The starting design was a helical minibinder of 63 residues, and modelling found no reliable position for it on its target, glycine cleavage system protein H from a Gammaproteobacteria bacterium. All structures and binding changes described here were computed, not measured.

Target sequence: MPDRHSWLPSDRVYDSESYLWVKSEPDTEYLQVGIGSPAVESLGELAYLTLAEPGSQVVRGQSVGSMEAAKMTGDIVSPVSGTIVNRNESALENPRMVSTDPYGAGWLLAIEPLSWTTESSQLHDSDSLFELLPVDLRGQHNDA

Starting binder sequence: DELKKYIKRFNQYLNQFEELIERYEEIKKSGDPKAFKRFIKDAKIFLKLFSRFLKKFEKFLKQ

Co-folded model of the target and the binder:
Amino acid sequence: MPDRHSWLPSDRVYDSESYLWVKSEPDTEYLQVGIGSPAVESLGELAYLTLAEPGSQVVRGQSVGSMEAAKMTGDIVSPVSGTIVNRNESALENPRMVSTDPYGAGWLLAIEPLSWTTESSQLHDSDSLFELLPVDLRGQHNDA
Amino acid sequence: DELKKYIKRFNQYLNQFEELIERYEEIKKSGDPKAFKRFIKDAKIFLKLFSRFLKKFEKFLKQ
């Protein structure tokens, strides 16, 4: 039985529409953004990845890149508004790392947020996200 | 112009500060420790952003 805390770590928050995660970096005002396991499971192993350039200004809900995998393609929709201050060049060179280590080395973007006090209230902790998941996905990762 | 952009951004920070005050007052009433922990984390990020902006604004005014 998969460990729920490995599947949806408690140290970050999540967008309920995209299943992207947002984690504050220690001692900085920047937010790290990546793909959560529910989205990775739906897509399959990534073959191609594009990400917006550092310096880009983005709005929550705006496409900031794309993913191509065996099962489907999809846009990466930013969960927060702000300025992209860094992107994961290693993931661009090796998109599989996003699939194999989505919460660690597979991160996507670092963003300096513009409206964090407003937008943070729209993101979910892991327990809240788990309760919002489709019933069939919850069954796969429930303790039962 | 540039000054109008700084004033607009400053007003955006003031609005966010007002939201933080409202969240704090609500947390005081409820006493929810999880909400308080989340609030402190969010407030620290906001304060760093606002401080950085104020330094940029000051530099612009000195030009």

## Design 1: p.Glu19Lys and p.Phe46Ser

Carrying p.Glu19Lys and p.Phe46Ser, the binder formed a weaker predicted interaction than the starting design, which remained the running best. One mutation reversed a charge on helix 1, and the other removed an aromatic ring from helix 2. Neither binder could be placed reliably, so contacts offered no explanation.

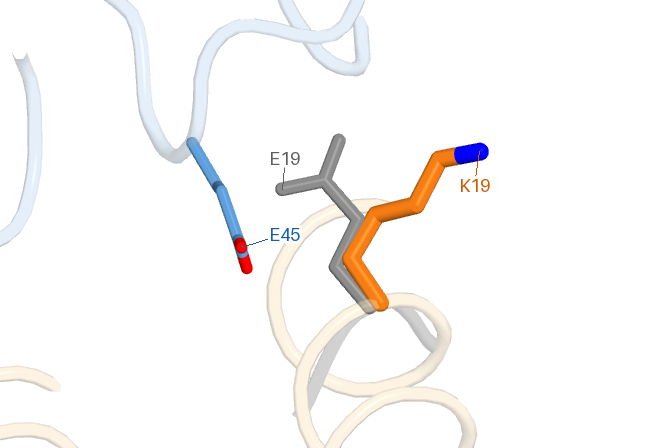
The p.Glu19Lys site near target Glu45, with the old binder overlaid on the new pose (old side chain gray, new orange, target residues blue). These views use one predicted model apiece and draw its polar contacts as dashes; the text follows the consensus of the predictions, so the two can differ.

## Design 2: p.Gln16Ala

With p.Gln16Ala, the model suggested, the binder might well bind less avidly. Alanine suits a helix but lacks glutamine's hydrogen-bonding amide. With no dependable pose, the role of that helix 1 amide was unclear.

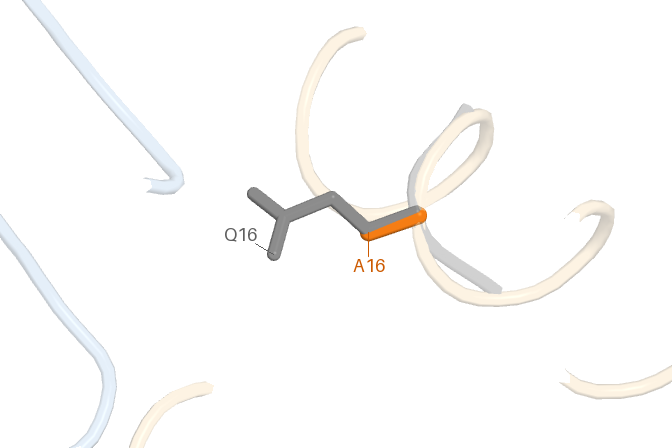
The p.Gln16Ala site, with the old binder overlaid on the new pose and no target residue close enough to draw.

## Design 3: p.Leu49Lys

With p.Leu49Lys, the binder was predicted to hold the target less firmly. A hydrophobic side chain on helix 2 became charged, but the binder's placement stayed too uncertain to identify any lost contact.

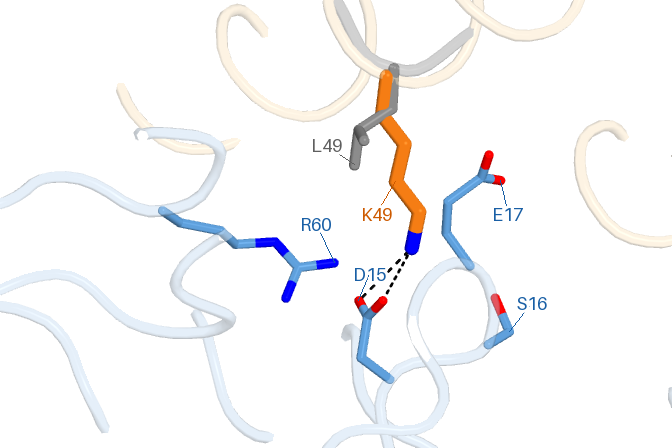
Overlay of p.Leu49Lys on the new pose, near target Asp15, Ser16, Glu17 and Arg60.

## Design 4: p.Leu49Ala

For p.Leu49Ala, the computed binding outlook was negative. Again there were no trustworthy contacts to read. Since both a charged and a small replacement fared worse, leucine's hydrophobic bulk may have mattered.

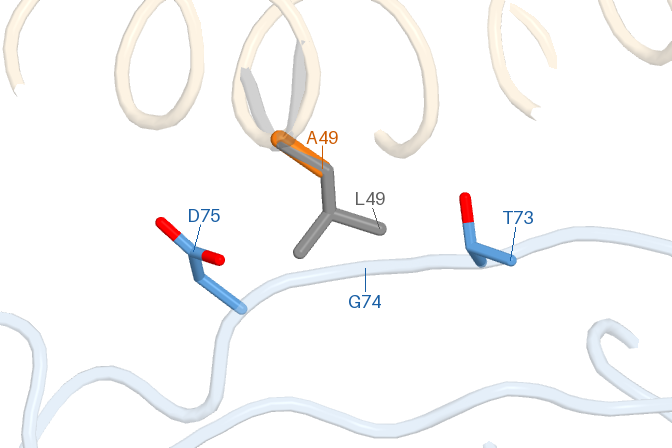
Overlay of p.Leu49Ala on the new pose, near target Thr73, Gly74 and Asp75.

## Design 5: p.Arg9Leu

In comparison to the running best, the binder carrying p.Arg9Leu showed a loss of predicted affinity. Helix 1 traded a positive charge for a nonpolar group, but without a settled pose the cause remained open.

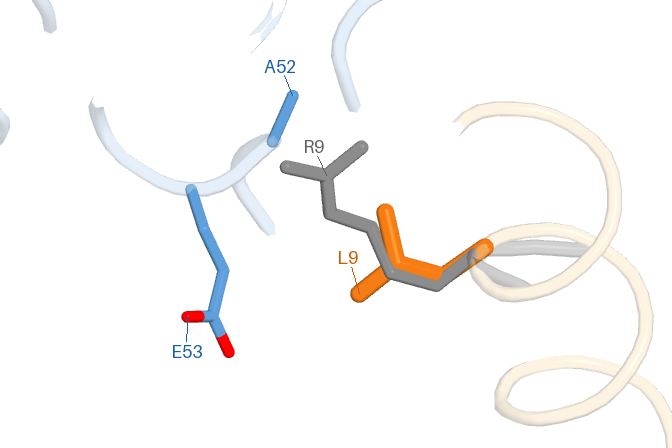
Overlay of p.Arg9Leu on the new pose, near target Ala52 and Glu53.

## Design 6: p.Ile45Val

In the p.Ile45Val variant, the binder's modelled hold was stronger, and this design became the running best. The binder now took a well-defined position, with Val45 on helix 2 resting against target Trp116. Valine keeps isoleucine's branching but is one carbon smaller, which may have let the helix fit more snugly against the tryptophan.

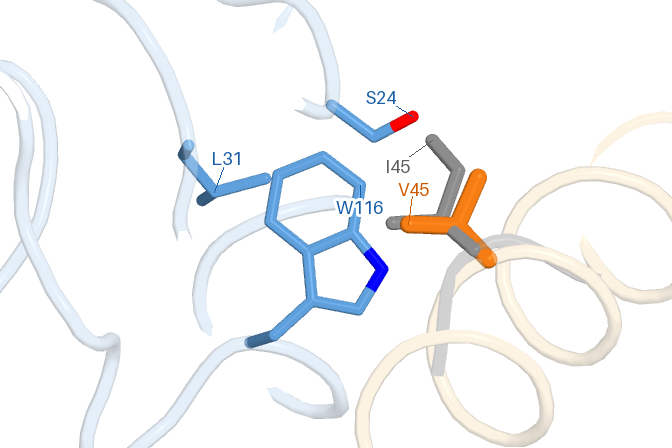
The p.Ile45Val site with target Ser24, Leu31 and Trp116.

## Design 7: p.Arg38Gln

Carrying p.Arg38Gln, the binder formed a far weaker predicted interaction than the running best. Arg38 on helix 2 had hydrogen-bonded to the backbone of target Ser120 and Leu123, whereas the variant could not be placed reliably. Glutamine can donate hydrogen bonds, but it is neutral and perhaps was too short to reach.

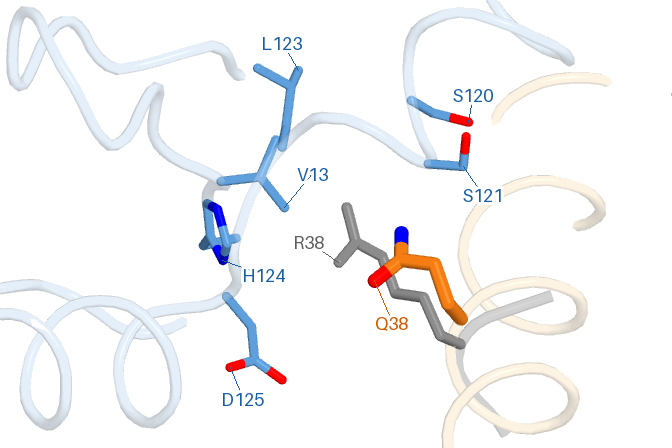
Overlay of p.Arg38Gln on the earlier pose, near target Ser120, Ser121, Leu123 and Asp125.

## Design 8: p.Arg52Asp

With p.Arg52Asp, the binder was expected to bind much less avidly. Arg52 on helix 2 had lain along target Asp27, Thr28 and Glu29, hydrogen-bonding to the backbone of Glu25 and Thr28. With aspartate the pose became uncertain, plausibly because this acidic loop repelled the new negative charge.

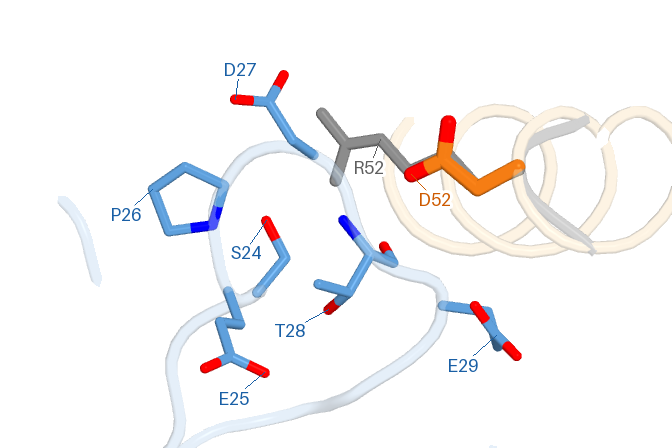
Overlay of p.Arg52Asp on the earlier pose, beside target Ser24 through Glu29.

## Design 9: p.Arg38Ile

With p.Arg38Ile, the binder held the target far less firmly in the model and lost its defined placement. Isoleucine's side chain cannot donate the hydrogen bonds that arginine had made to target Ser120 and Leu123, which probably contributed.

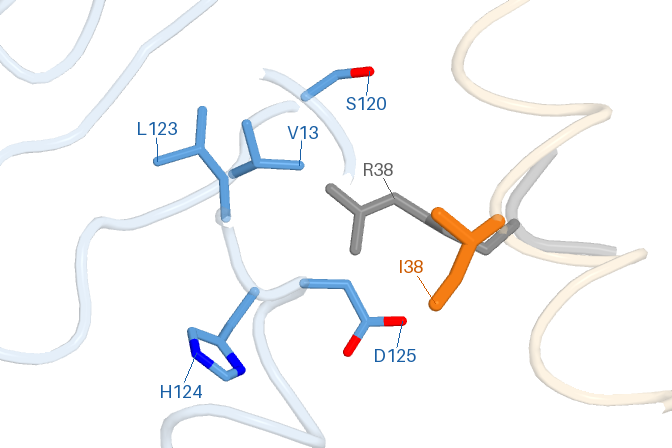
Overlay of p.Arg38Ile on the earlier pose, near target Val13, Ser120 and Leu123.

## Design 10: p.Arg52Asn

For p.Arg52Asn, the predicted binding outlook was strongly positive, and the mutation joined Val45 in the running best. Binder Asn52 kept the packing against target Asp27, Thr28 and Glu29 and the bond to the Thr28 backbone, giving up the one to Glu25.

Asparagine is nearly the same shape as aspartate, so their opposite outcomes pointed to charge as aspartate's problem. The contacts did not explain the advantage over arginine, although a shorter side chain may lose less freedom on binding.

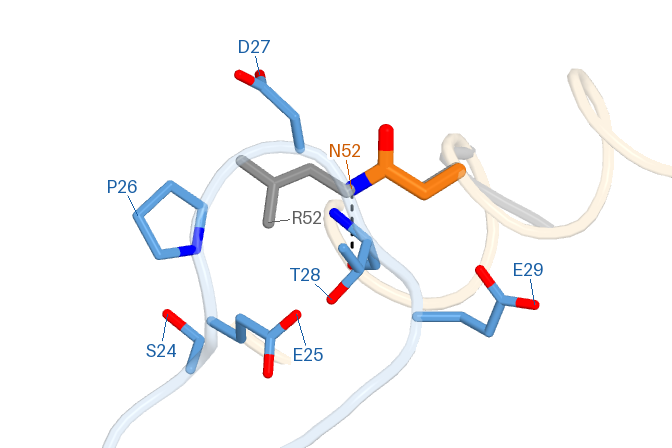
The p.Arg52Asn site beside target Ser24 through Glu29.

## Design 11: p.Arg9Gln and p.Glu19Trp

In comparison to the running best, the binder carrying p.Arg9Gln and p.Glu19Trp showed a large loss of computed affinity. On helix 1, Arg9 had formed a salt bridge with target Glu112, and Glu19 had hydrogen-bonded to target Thr117 and Thr118. The variant had no dependable pose. The missing charge pair, the bulky tryptophan or both could have been responsible.

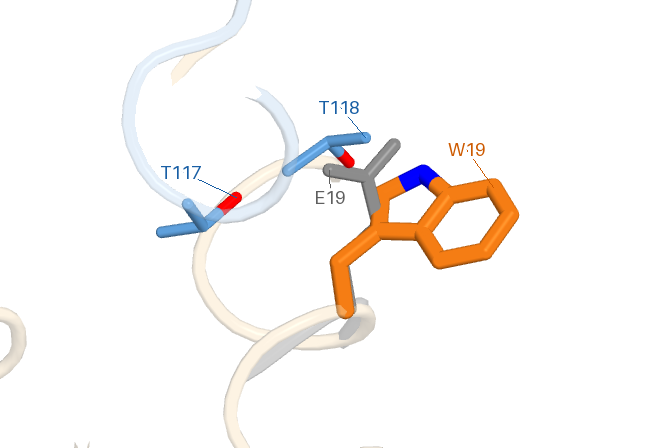
Overlay of p.Glu19Trp on the earlier pose, near target Thr117 and Thr118.

## Design 12: p.Leu20Arg and p.Lys48Ser

In the variant with p.Leu20Arg and p.Lys48Ser, the binder's predicted hold was much weaker. Leu20 on helix 1 had leaned on target Thr117, and Lys48 on helix 2 had hydrogen-bonded to target Ser24; afterwards the placement was uncertain. Putting a charge at a packing position and shortening a hydrogen-bond donor might each have hurt, but their effects could not be separated.

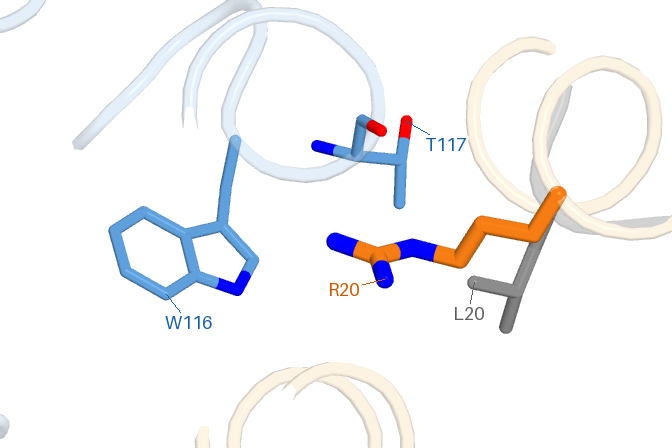
Overlay of p.Leu20Arg on the earlier pose, near target Trp116 and Thr117.

## Design 13: p.Arg38Met

Carrying p.Arg38Met, the binder formed a much weaker modelled interaction than the running best, with no settled position. Methionine is long and flexible, yet cannot replace arginine's bonds to the backbone of target Ser120 and Leu123. Together with glutamine and isoleucine, it suggested that this position needed reach combined with hydrogen-bond donors or positive charge.

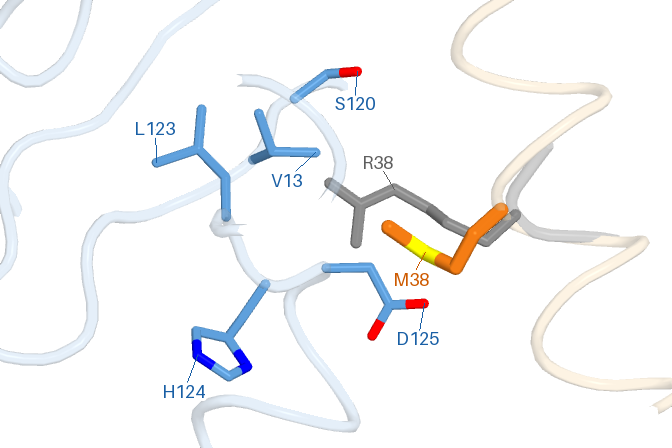
Overlay of p.Arg38Met on the earlier pose, near target Ser120, Leu123 and Asp125.

## Design 14: p.Lys41Arg

With p.Lys41Arg, the binder was predicted to bind more avidly, and the mutation was kept. Lys41 on helix 2 had only grazed target Asp125. Arg41 lay against target Val13 and hydrogen-bonded to the backbone of Ser120 and Leu123, while binder Arg38 lost those same bonds and binder Gln16 lost contact with target Ser115. One arginine thus took over from another, perhaps presenting its guanidinium group from a better angle.

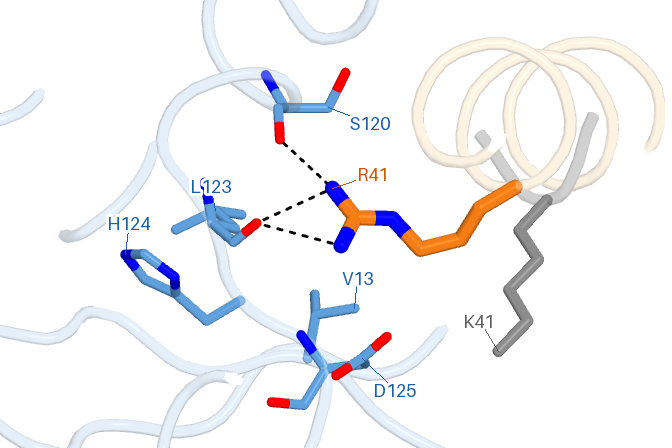
The p.Lys41Arg site with target Val13, Ser120, Leu123, His124 and Asp125.

## Design 15: p.Gln12Asn

With p.Gln12Asn, the binder held the target more firmly in the model and became the running best. Both amides at this helix 1 position touched target Leu114. The contact changes came at binder Gln16, which regained target Ser115 and bonded to the Pro113 backbone. The shorter side chain may have let the helix settle closer.

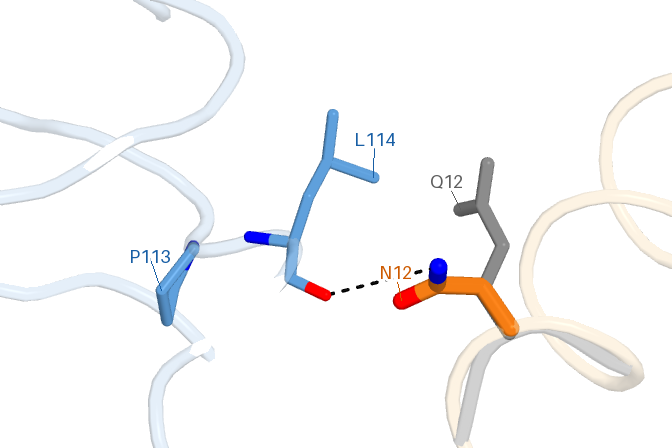
The p.Gln12Asn site with target Pro113 and Leu114.

## Design 16: p.Asp42Gln

For p.Asp42Gln, the computed binding outlook was negative, so Asp42 stayed on helix 2. Glutamine preserved the hydrogen bond from its own backbone to target Trp116 and still touched Ser120, but lost aspartate's hydrogen bond to that serine. Binder Arg23 also lost its bond to target Ser120 and its contact with Ser121, while binder Gln16 switched from the backbone of target Pro113 to that of Thr117. The short carboxylate may have organized a polar network around Ser120.

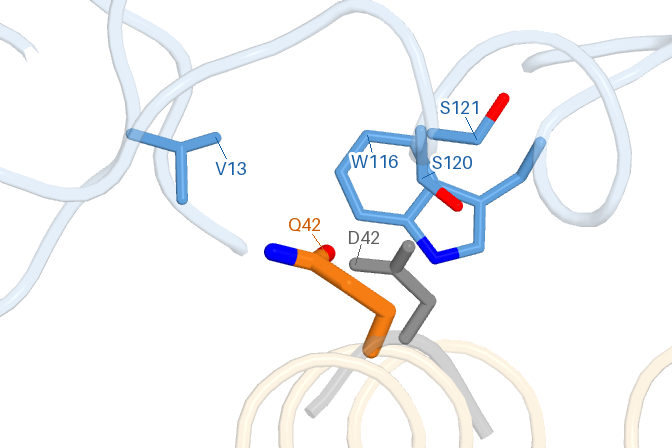
The p.Asp42Gln site with target Val13, Trp116, Ser120 and Ser121.

## Design 17: p.Glu19Val and p.Phe46Tyr

In comparison to the running best, the binder carrying p.Glu19Val and p.Phe46Tyr showed a gain in predicted affinity, and both mutations were kept. Binder Val19 gave up glutamate's hydrogen bond to target Thr117 and nestled against both Thr117 and Thr118, whose methyl groups may suit a small nonpolar neighbor. Binder Tyr46 touched Thr117, as phenylalanine had. Elsewhere, binder Leu49 reached target Trp116, and binder Gln16 shifted its bond from the backbone of target Pro113 to that of Thr117. Neither mutation could be credited alone.

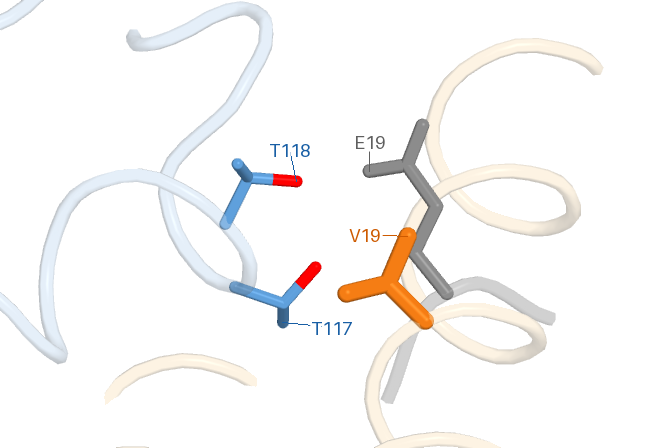
The p.Glu19Val site with target Thr117 and Thr118.

## The resulting binder and its interface

Design 17 was the best overall, with a confidently modelled interface and far better predicted binding than the start. It carried p.Gln12Asn, p.Glu19Val, p.Lys41Arg, p.Ile45Val, p.Phe46Tyr and p.Arg52Asn.

Final binder sequence: DELKKYIKRFNNYLNQFEVLIERYEEIKKSGDPKAFKRFIRDAKVYLKLFSNFLKKFEKFLKQ

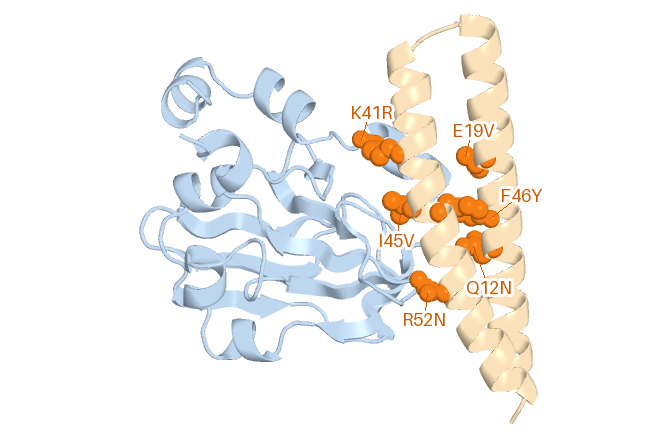
The final complex, with the target pale blue, the binder pale orange and side chains that differ from the start as orange spheres.

The predictions favored a hydrophobic center, with binder Val45 and Leu49 against target Trp116, and binder Val19, Leu20 and Tyr46 around target Thr117. Around it they favored hydrogen bonds to the target's backbone: from the amides of binder Asn12 and Gln16 along target Leu114 to Thr117, and from an arginine, first at binder position 38 and then at 41, to target Ser120 and Leu123. Binder Asp42 and Arg23 also engaged that serine.

At the target's acidic loop, the predictions favored a short, neutral amide at binder position 52, with binder Arg9 and Lys56 forming salt bridges to target Glu29, and Arg9 also to Glu112. They disfavored aspartate at binder position 52, glutamine at 42 and neutral replacements for Arg38 while it supplied the backbone bonds. With less structural support, they also argued against giving up Arg9, Gln16 or Leu49 and, from paired mutations only, against lysine or tryptophan at 19 and arginine at 20.